# Fitting a nanobody to a DUF3024 protein

The target is a DUF3024 domain-containing protein from Aquimarina, and the sequence shown may be a single domain of it. The site spans helices, strands and loops, mixing hydrophobic and charged side chains.

Target: MDASKIVDFNKAIIDSFIEELRPPADKRDQIDIGYKLVSKAYEFSEIRPDWMDASKKMEFPFAKIRYVKSQKVWKLYWMRGSGKWELYPELSDSESLQEVLQIIKEDKLHCFFG

Starting nanobody: QVQLQESGGGLVQAGGSLRLSCAASGSTLSTYNVGWYRQAPGKEREFVAGIDPDGYIKYADSVKGRFTISRDNDTVYLQMNSLKPEDTAVYYCAADNPKARYRRGYRIYWGQGTQVTVSS

Predicted complex (target, then binder):
């Protein structure tokens, strides 16, 4: 399996996770969540309209995951109030993308959704 | 949670003035982003003016110099001077708490609207 197929597989898993976590469709114009690939990491954000211009969207990052190929593990980060990414304290490393996404969903330490 | 109530709309002649008020029941708006929007028949709702918790203010270009947004403790006002027939619309107050999080109660609150009609 080549590297592009591995990335496509991860994207499908993450897309499914986002759909499970998103608010109902009728509320998405007020608040939504999404992700983007930035420097080989997946950054997750809350998405809200700009209060001064509802045609514009604002993104507020809350989680980042990165696959470290040399270690064959995922690292999970959360966004501190300072605006800096910090490694998630309960998870040192995980080989399972599903485990990392479940940790984000459960948010036991209130790092991702306050 | 937060219920917004607009008041101060009505019928006025071109060149006249009106003052709209927006208040929240059981709360103050001091920690909220608060905006005024308007919607004329057959048109999309558009931004008019807004004020954030730090007192930063923005106006749509079409109302600059004629409209003034202001806030006291629990009320946000829109003073509308030099009114034109083009200002005819339903005016809505909207508010959100910038500190609220997804899954922790974030939402945009809208009032019911108040009609402003400017006759020529």
């Amino acid at each position: 399996m080549d590297a592009s197929k591995i990335v496509d597989f991860n994207k499908a898993i993450i897309d499914s996770f986002i759909e499970e976590l998103r608010p109902p469709a009728d509320k998405r114009d007020q608040i939504d969540i999404g992700y983007k690939l930035v420097s080989k990491a997946y950054e997750f954000s809350e998405i809200r309209p700009d209060w001064m211009d509802a045609s514009k969207k604002m993104e507020f990052p809350f989680a980042k995951i990165r696959y470290v190929k040399s270690q064959k593990v995922w690292k999970l980060y959360w966004m501190r109030g300072s605006g800096k990414w910090e490694l998630y304290p309960e998870l040192s490393d995980s080989e399972s993308l599903q485990e990392v996404l479940q940790i984000i969903k459960e948010d036991k330490l209130h790092c991702f959704f306050g | 949670q937060v219920q917004l109530q607009e008041s101060g709309g009505g019928l006025v002649q071109a060149g006249g003035s009106l003052r709209l008020s927006c208040a929240a029941s059981g709360s103050t708006l001091s920690t909220y982003n608060v905006g005024w929007y308007r919607q004329a028949p057959g048109k999309e709702r558009e931004f008019v003016a807004g004020i954030d918790p730090d007192g930063y203010i923005k106006y749509a270009d079409s109302v600059k110099g004629r409209f003034t947004i202001s806030r006291d403790n629990d009320t946000v006002y829109l003073q509308m001077n030099s009114l034109k027939p083009e200002d005819t619309a339903v005016y809505y107050c909207a508010a959100d708490n910038p500190k609220a999080r997804y899954r922790r109660g974030y939402r945009i609150y809208w009032g019911q609207g108040t009609q402003v009609t400017v006759s020529s």

All structures and binding outcomes here are predictions from computer models, not measurements. Numbering is sequential along each chain, not by an antibody scheme. Each trial mutates the parent sequence, meaning the best design so far. The starting nanobody has no reliably modelled pose.

## Trial 1: Y106→R

Binder Y106, in CDR3, has no dependable contacts yet. Would Y106→R be expected to disrupt binding?

Result: Yes, predicted binding weakens. Trading an aromatic ring for a positive charge leaves the pose uncertain, so contacts offer no explanation.

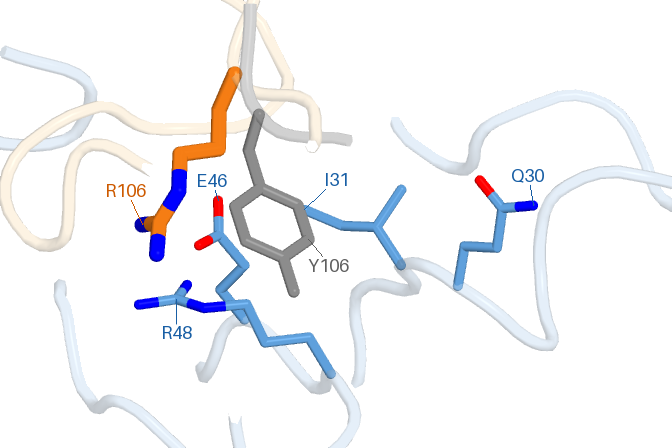
Y106→R near target Q30, I31, E46 and R48, with the old side chain gray, the new one orange and target residues blue. Each close-up shows one of several predicted models, with close polar atoms joined by dashes; a bond that most other predictions lack is treated as absent in the text.

## Trial 2: R103→E

Binder R103, also in CDR3, has no established partner. Is the charge-reversed R103→E variant predicted to be the better binder?

Result: No, predicted worse. Neither version docks reliably enough to show why.

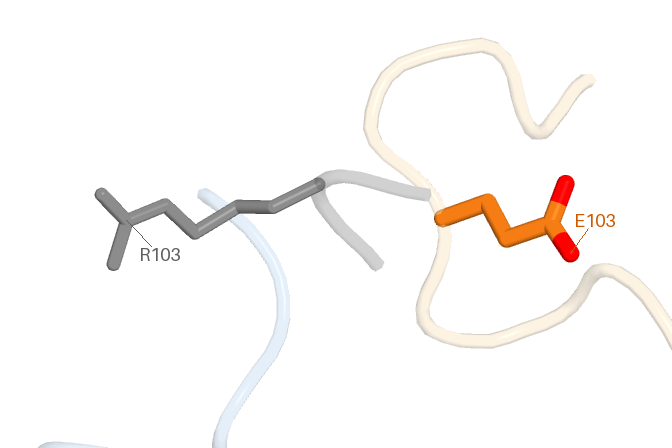
R103→E, with the old binder overlaid on the new pose and no target residue near enough to draw.

## Trial 3: N33→D

Binder N33 sits in CDR1, its contacts unknown. Which way does N33→D move predicted binding?

Result: Downward. The mutation adds negative charge with little change in shape, but the placement remains too uncertain to interpret.

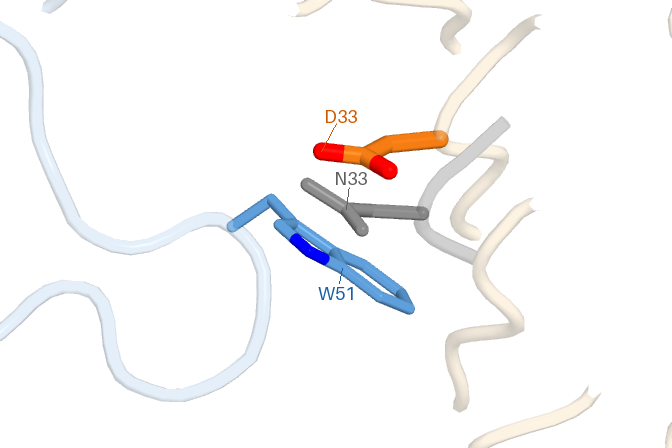
N33→D beside target W51.

## Trial 4: R104→F

Binder R104 is another CDR3 arginine without settled contacts. Is R104→F predicted to be better, worse or tied?

Result: Worse. The hydrophobic ring brings no trustworthy pose, and the starting sequence remains the parent.

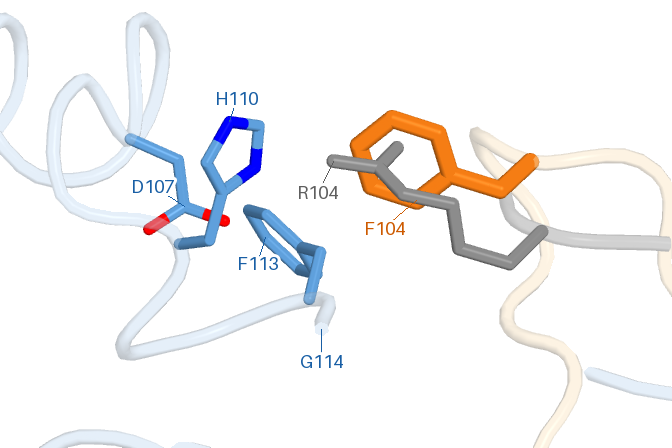
R104→F near target D107, H110, F113 and G114.

## Trial 5: Y102→W

Binder Y102, in CDR3, likewise has no defined contacts. Would Y102→W strengthen the modelled grip?

Result: Yes, greatly, and a credible pose emerges. W102 packs against target P23, P24, K27 and I31 and hydrogen-bonds to the backbone of L21, while its own backbone bonds to target E46. The broad indole probably suits this proline-rich, largely nonpolar surface. W102 is carried forward.

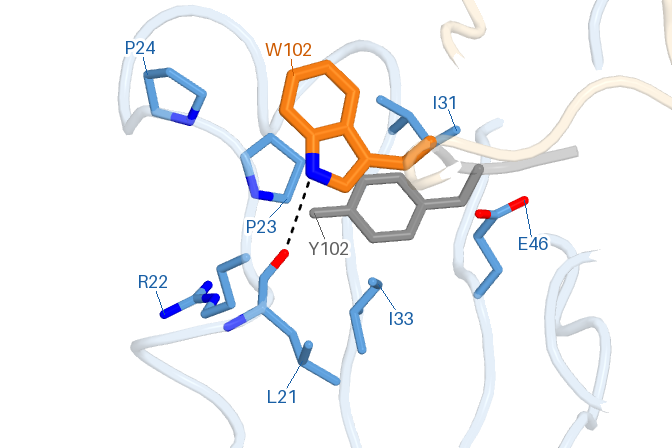
Y102→W among target L21, R22, P23, P24, I31, I33 and E46.

## Trial 6: D96→F

Binder D96, in CDR3, only grazes target R48 and W51. Would D96→F be expected to disrupt binding?

Result: No, predicted binding improves. F96 packs against target W51, plausibly a better partner for a ring than for a carboxylate. Binder framework residues join in: Y37 hydrogen-bonds to the W51 backbone and F47 meets target M52. Binder K58 and P98 lose hydrogen bonds, but R101 is no longer close to the like-charged target R48. F96 joins the parent sequence.

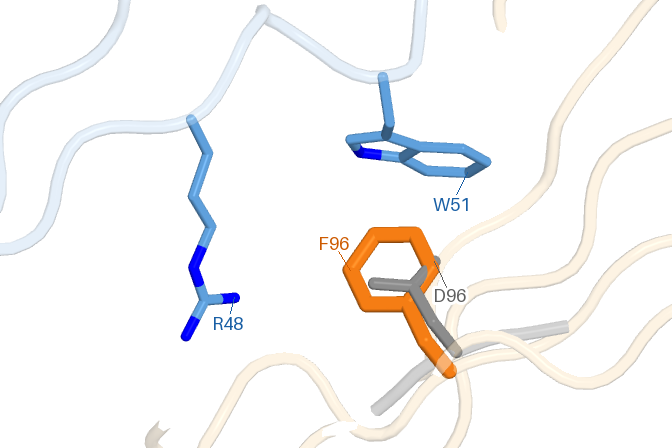
D96→F beside target R48 and W51.

## Trial 7: G35→L

Binder G35, in CDR1, makes marginal contact with target W51. Is G35→L predicted to give the better binder?

Result: No, predicted worse. L35 packs against W51, as do binder D52 and K58, but binder N33 and Y37 lose their hold on W51, and F47 leaves target M52. Glycine may provide the room this target loop needs to settle.

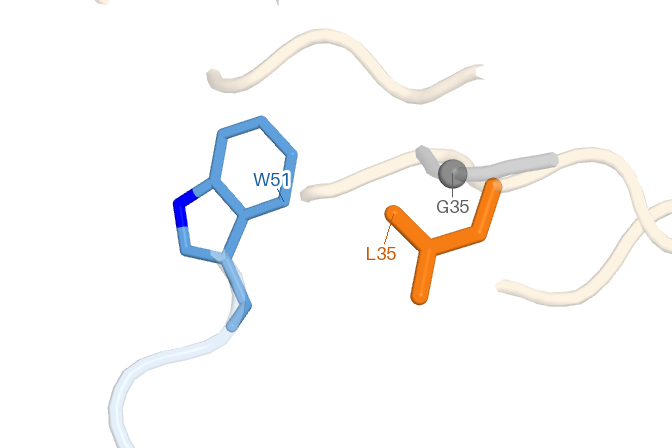
G35→L beside target W51.

## Trial 8: K58→L

Binder K58, in CDR2, rests against target M52. In which direction does K58→L shift predicted binding?

Result: Downward. L58 touches both target W51 and M52, while binder R104 stops packing against target G114. The added hydrophobic contact may not repay the loss of a positive charge near the acidic target D53.

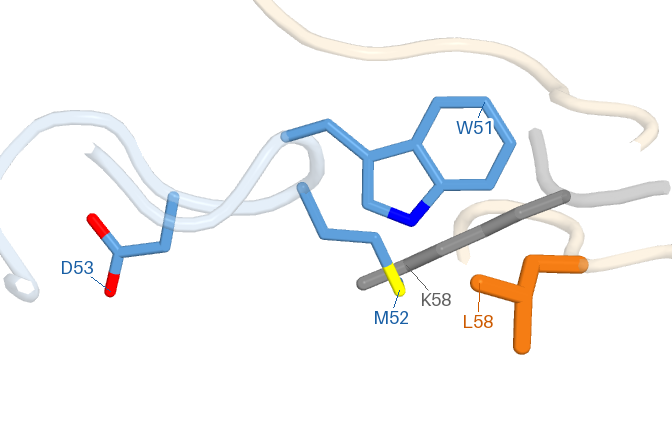
K58→L near target W51, M52 and D53.

## Trial 9: N33→D

In the current parent sequence, binder N33 packs against target W51. On this background, is N33→D predicted to be better, worse or tied?

Result: Much worse. D33 still touches W51, and binder F47 now does too, but binder Y56 loses target M52. A carboxylate is probably costly against an indole in a loop that also carries target D50 and D53. Trial 3 points the same way.

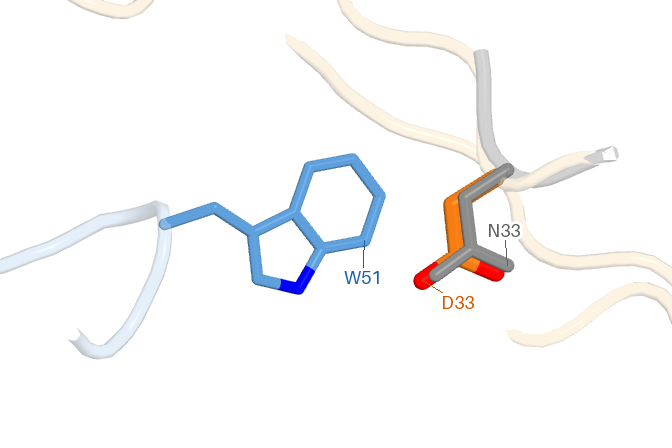
N33→D against target W51.

## Trial 10: Y106→P

Binder Y106 now lies against target I31 and R48. Would Y106→P strengthen the modelled grip?

Result: No, it weakens it greatly, and the pose becomes unreliable. Proline removes the aromatic ring and restricts the backbone, either of which could unsettle CDR3.

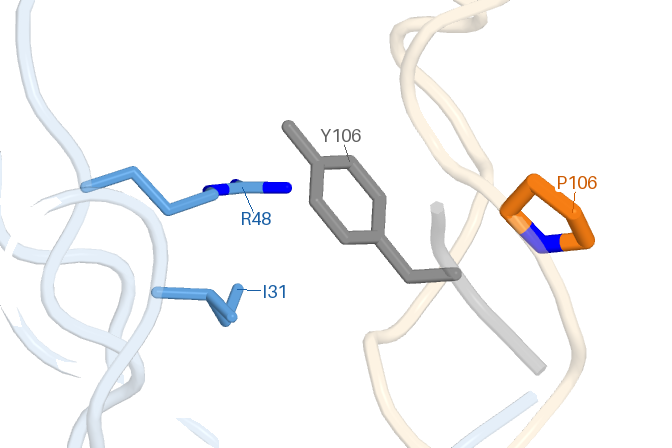
Y106→P near target I31 and R48.

## Trial 11: Y106→G

The parent's Y106 still packs against target I31 and R48. Would Y106→G be expected to disrupt binding?

Result: Yes, predicted binding falls, though less than with proline. G106 only brushes I31. Binder R101 gains hydrogen bonds to the backbone of target F60 and P61, and binder I108 reaches target Q30, but these apparently cannot replace the ring's packing.

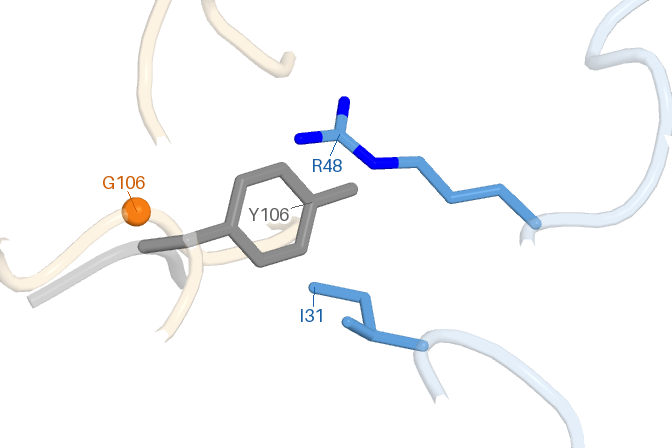
Y106→G near target I31 and R48.

## Trial 12: W102→Y

Binder W102 covers target P23, P24, K27 and I31, and its backbone bonds to E46. Is the reversion W102→Y predicted to be the better binder?

Result: No, predicted far worse. Y102 keeps the E46 bond, hydrogen-bonds to the target L21 backbone and packs against P23, I31, I33 and E46, but misses P24 and K27. Binder R101 gains a bond to the target F112 backbone, yet nears the like-charged R48. The smaller ring seems to span this surface less well.

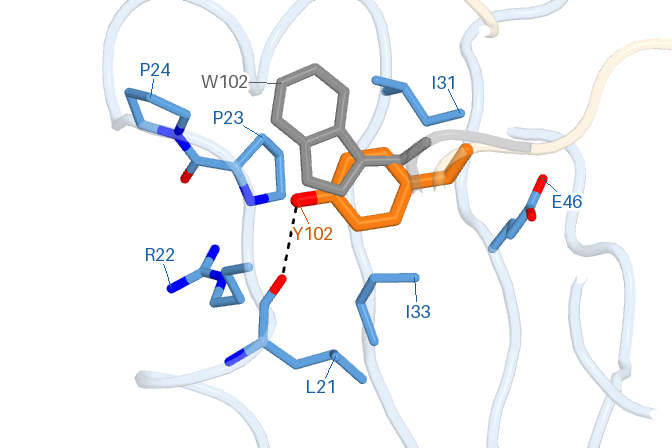
W102→Y among target L21, R22, P23, P24, I31, I33 and E46.

## Trial 13: W102→L

The parent retains W102 against target P23, P24, K27 and I31. Which way does W102→L move predicted binding?

Result: Sharply downward. L102 keeps the E46 bond and touches target P23, I31 and I33, but also misses P24 and K27. Binder R101 again approaches target R48, and R104 loses its packing on target G114. Hydrophobicity alone looks insufficient; the indole's breadth probably matters.

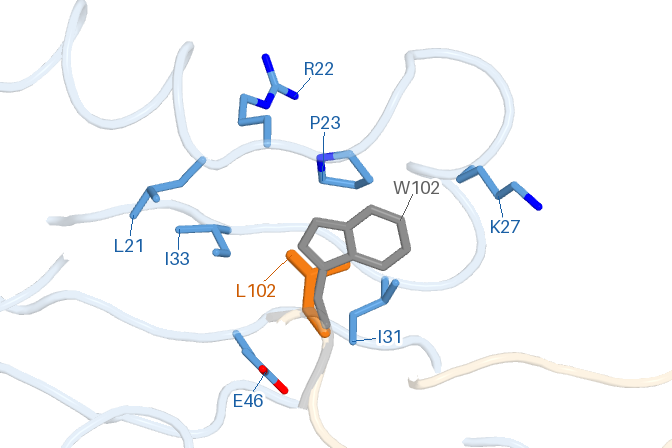
W102→L among target L21, R22, P23, K27, I31, I33 and E46.

## Trial 14: V34→L

Binder V34, in CDR1, scarcely reaches target W51. Is V34→L predicted to be better, worse or tied?

Result: Much worse. L34 has no persistent target contact, and binder P98, R101 and I108 actually gain contacts, so the interface does not explain the drop. This position usually faces a nanobody's core, where a larger side chain might disturb the loops.

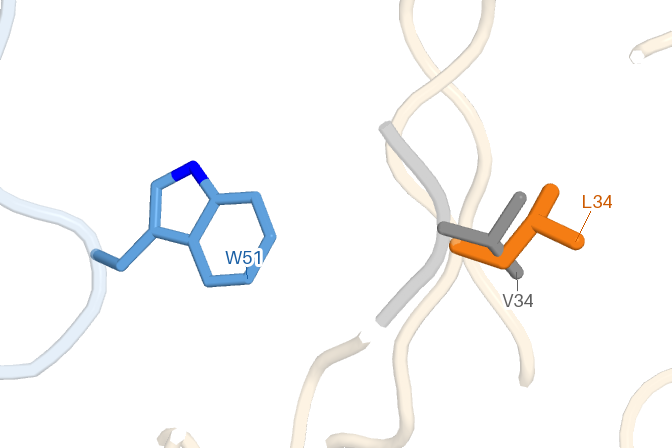
V34→L near target W51.

## Trial 15: R103→W

Binder R103 packs against target L21 and F113 and hydrogen-bonds to the backbone of K105. Would R103→W strengthen the modelled grip?

Result: No, it weakens it greatly, leaving no dependable pose. Arginine offers a flexible nonpolar stem and a positive, hydrogen-bonding tip. Neither rigid tryptophan nor the acidic glutamate of trial 2 is likely to reproduce that combination.

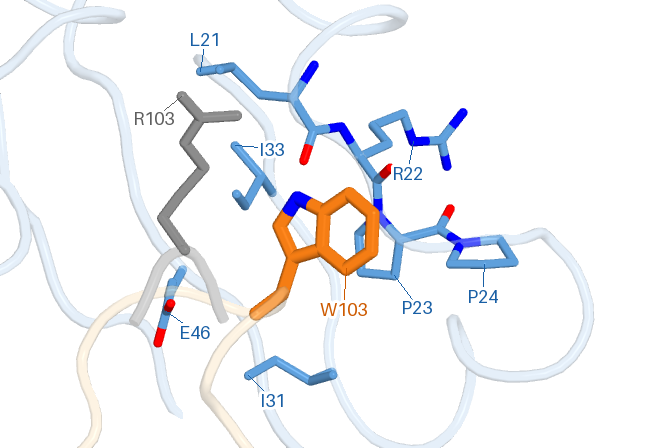
R103→W overlaid on the earlier design's pose, with target L21, R22, P23, P24, I31, I33 and E46.

## Trial 16: A100→L

Binder A100, in CDR3, hydrogen-bonds through its backbone to target R48. Would A100→L be expected to disrupt binding?

Result: No, predicted binding improves. L100 keeps that bond and adds no contact of its own. Binder R101 gains bonds to the backbone of target F60 and P61, and I108 meets target Q30, while W102 loses target K27. The same gains accompanied a poorer outcome in trial 11, so they are an incomplete explanation; leucine may help shape CDR3. L100 is carried forward.

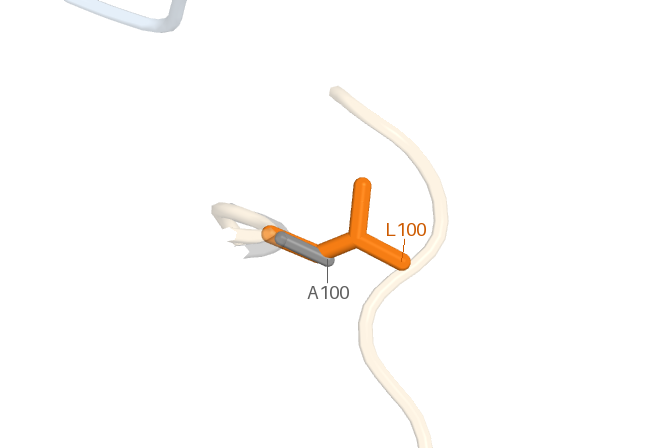
A100→L, with no target residue near enough to draw.

## Trial 17: Y106→W

Binder Y106 continues to lie against target I31 and R48. Is Y106→W predicted to give the better binder?

Result: No, predicted worse. W106 keeps both contacts and adds target Q30, and binder W102 regains target K27, but R101 loses its bond to the target P61 backbone. The larger ring may displace the loop. Tyrosine seems to fit better than any replacement tried.

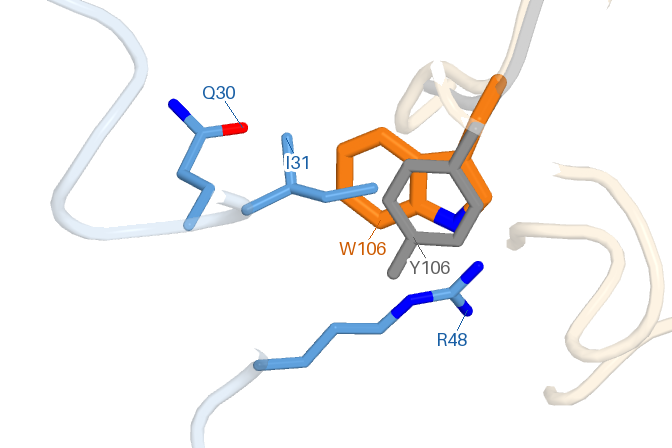
Y106→W near target Q30, I31 and R48.

## What this target wants from a binder

The best design is that of trial 16, D96→F + A100→L + Y102→W. It has a confidently modelled interface and is predicted to bind far better than the start.

Final nanobody: QVQLQESGGGLVQAGGSLRLSCAASGSTLSTYNVGWYRQAPGKEREFVAGIDPDGYIKYADSVKGRFTISRDNDTVYLQMNSLKPEDTAVYYCAAFNPKLRWRRGYRIYWGQGTQVTVSS

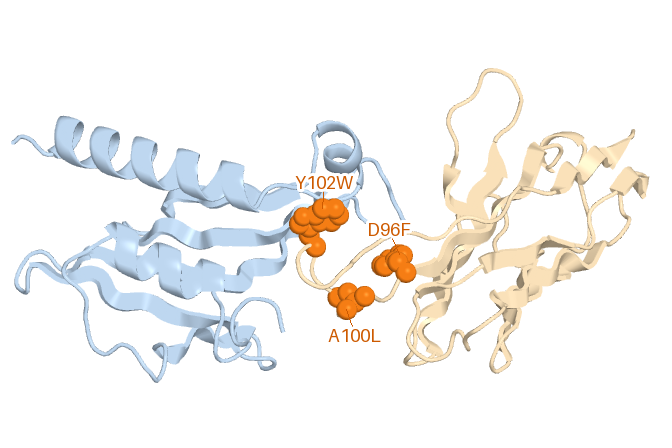
The final complex, with the target pale blue, the binder pale orange and the mutated side chains as orange spheres.

The predictions favor a CDR3 that combines aromatic packing with arginines. Binder W102 covers target P23, P24 and I31, while Y106 lies against I31 and R48. Binder R103 packs against target L21, K105 and F113, and R104 forms a salt bridge with target D107 and hydrogen-bonds to H110 and the G114 backbone. Binder R101, never mutated here, forms a salt bridge with target E46. Leucine is favored over alanine at binder position 100, probably indirectly.

Around target W51 and M52, the predictions favor an aromatic F96, a neutral N33 and a small G35 on the binder, supported by Y37, F47, Y56 and K58.

They disfavor negative charge at binder positions 33 and 96, extra bulk at 34 and 35, leucine at 58, smaller side chains at 102, and every replacement tried at 103, 104 and 106. Added contacts often accompany weaker predicted binding, so each side chain must suit the arrangement around it.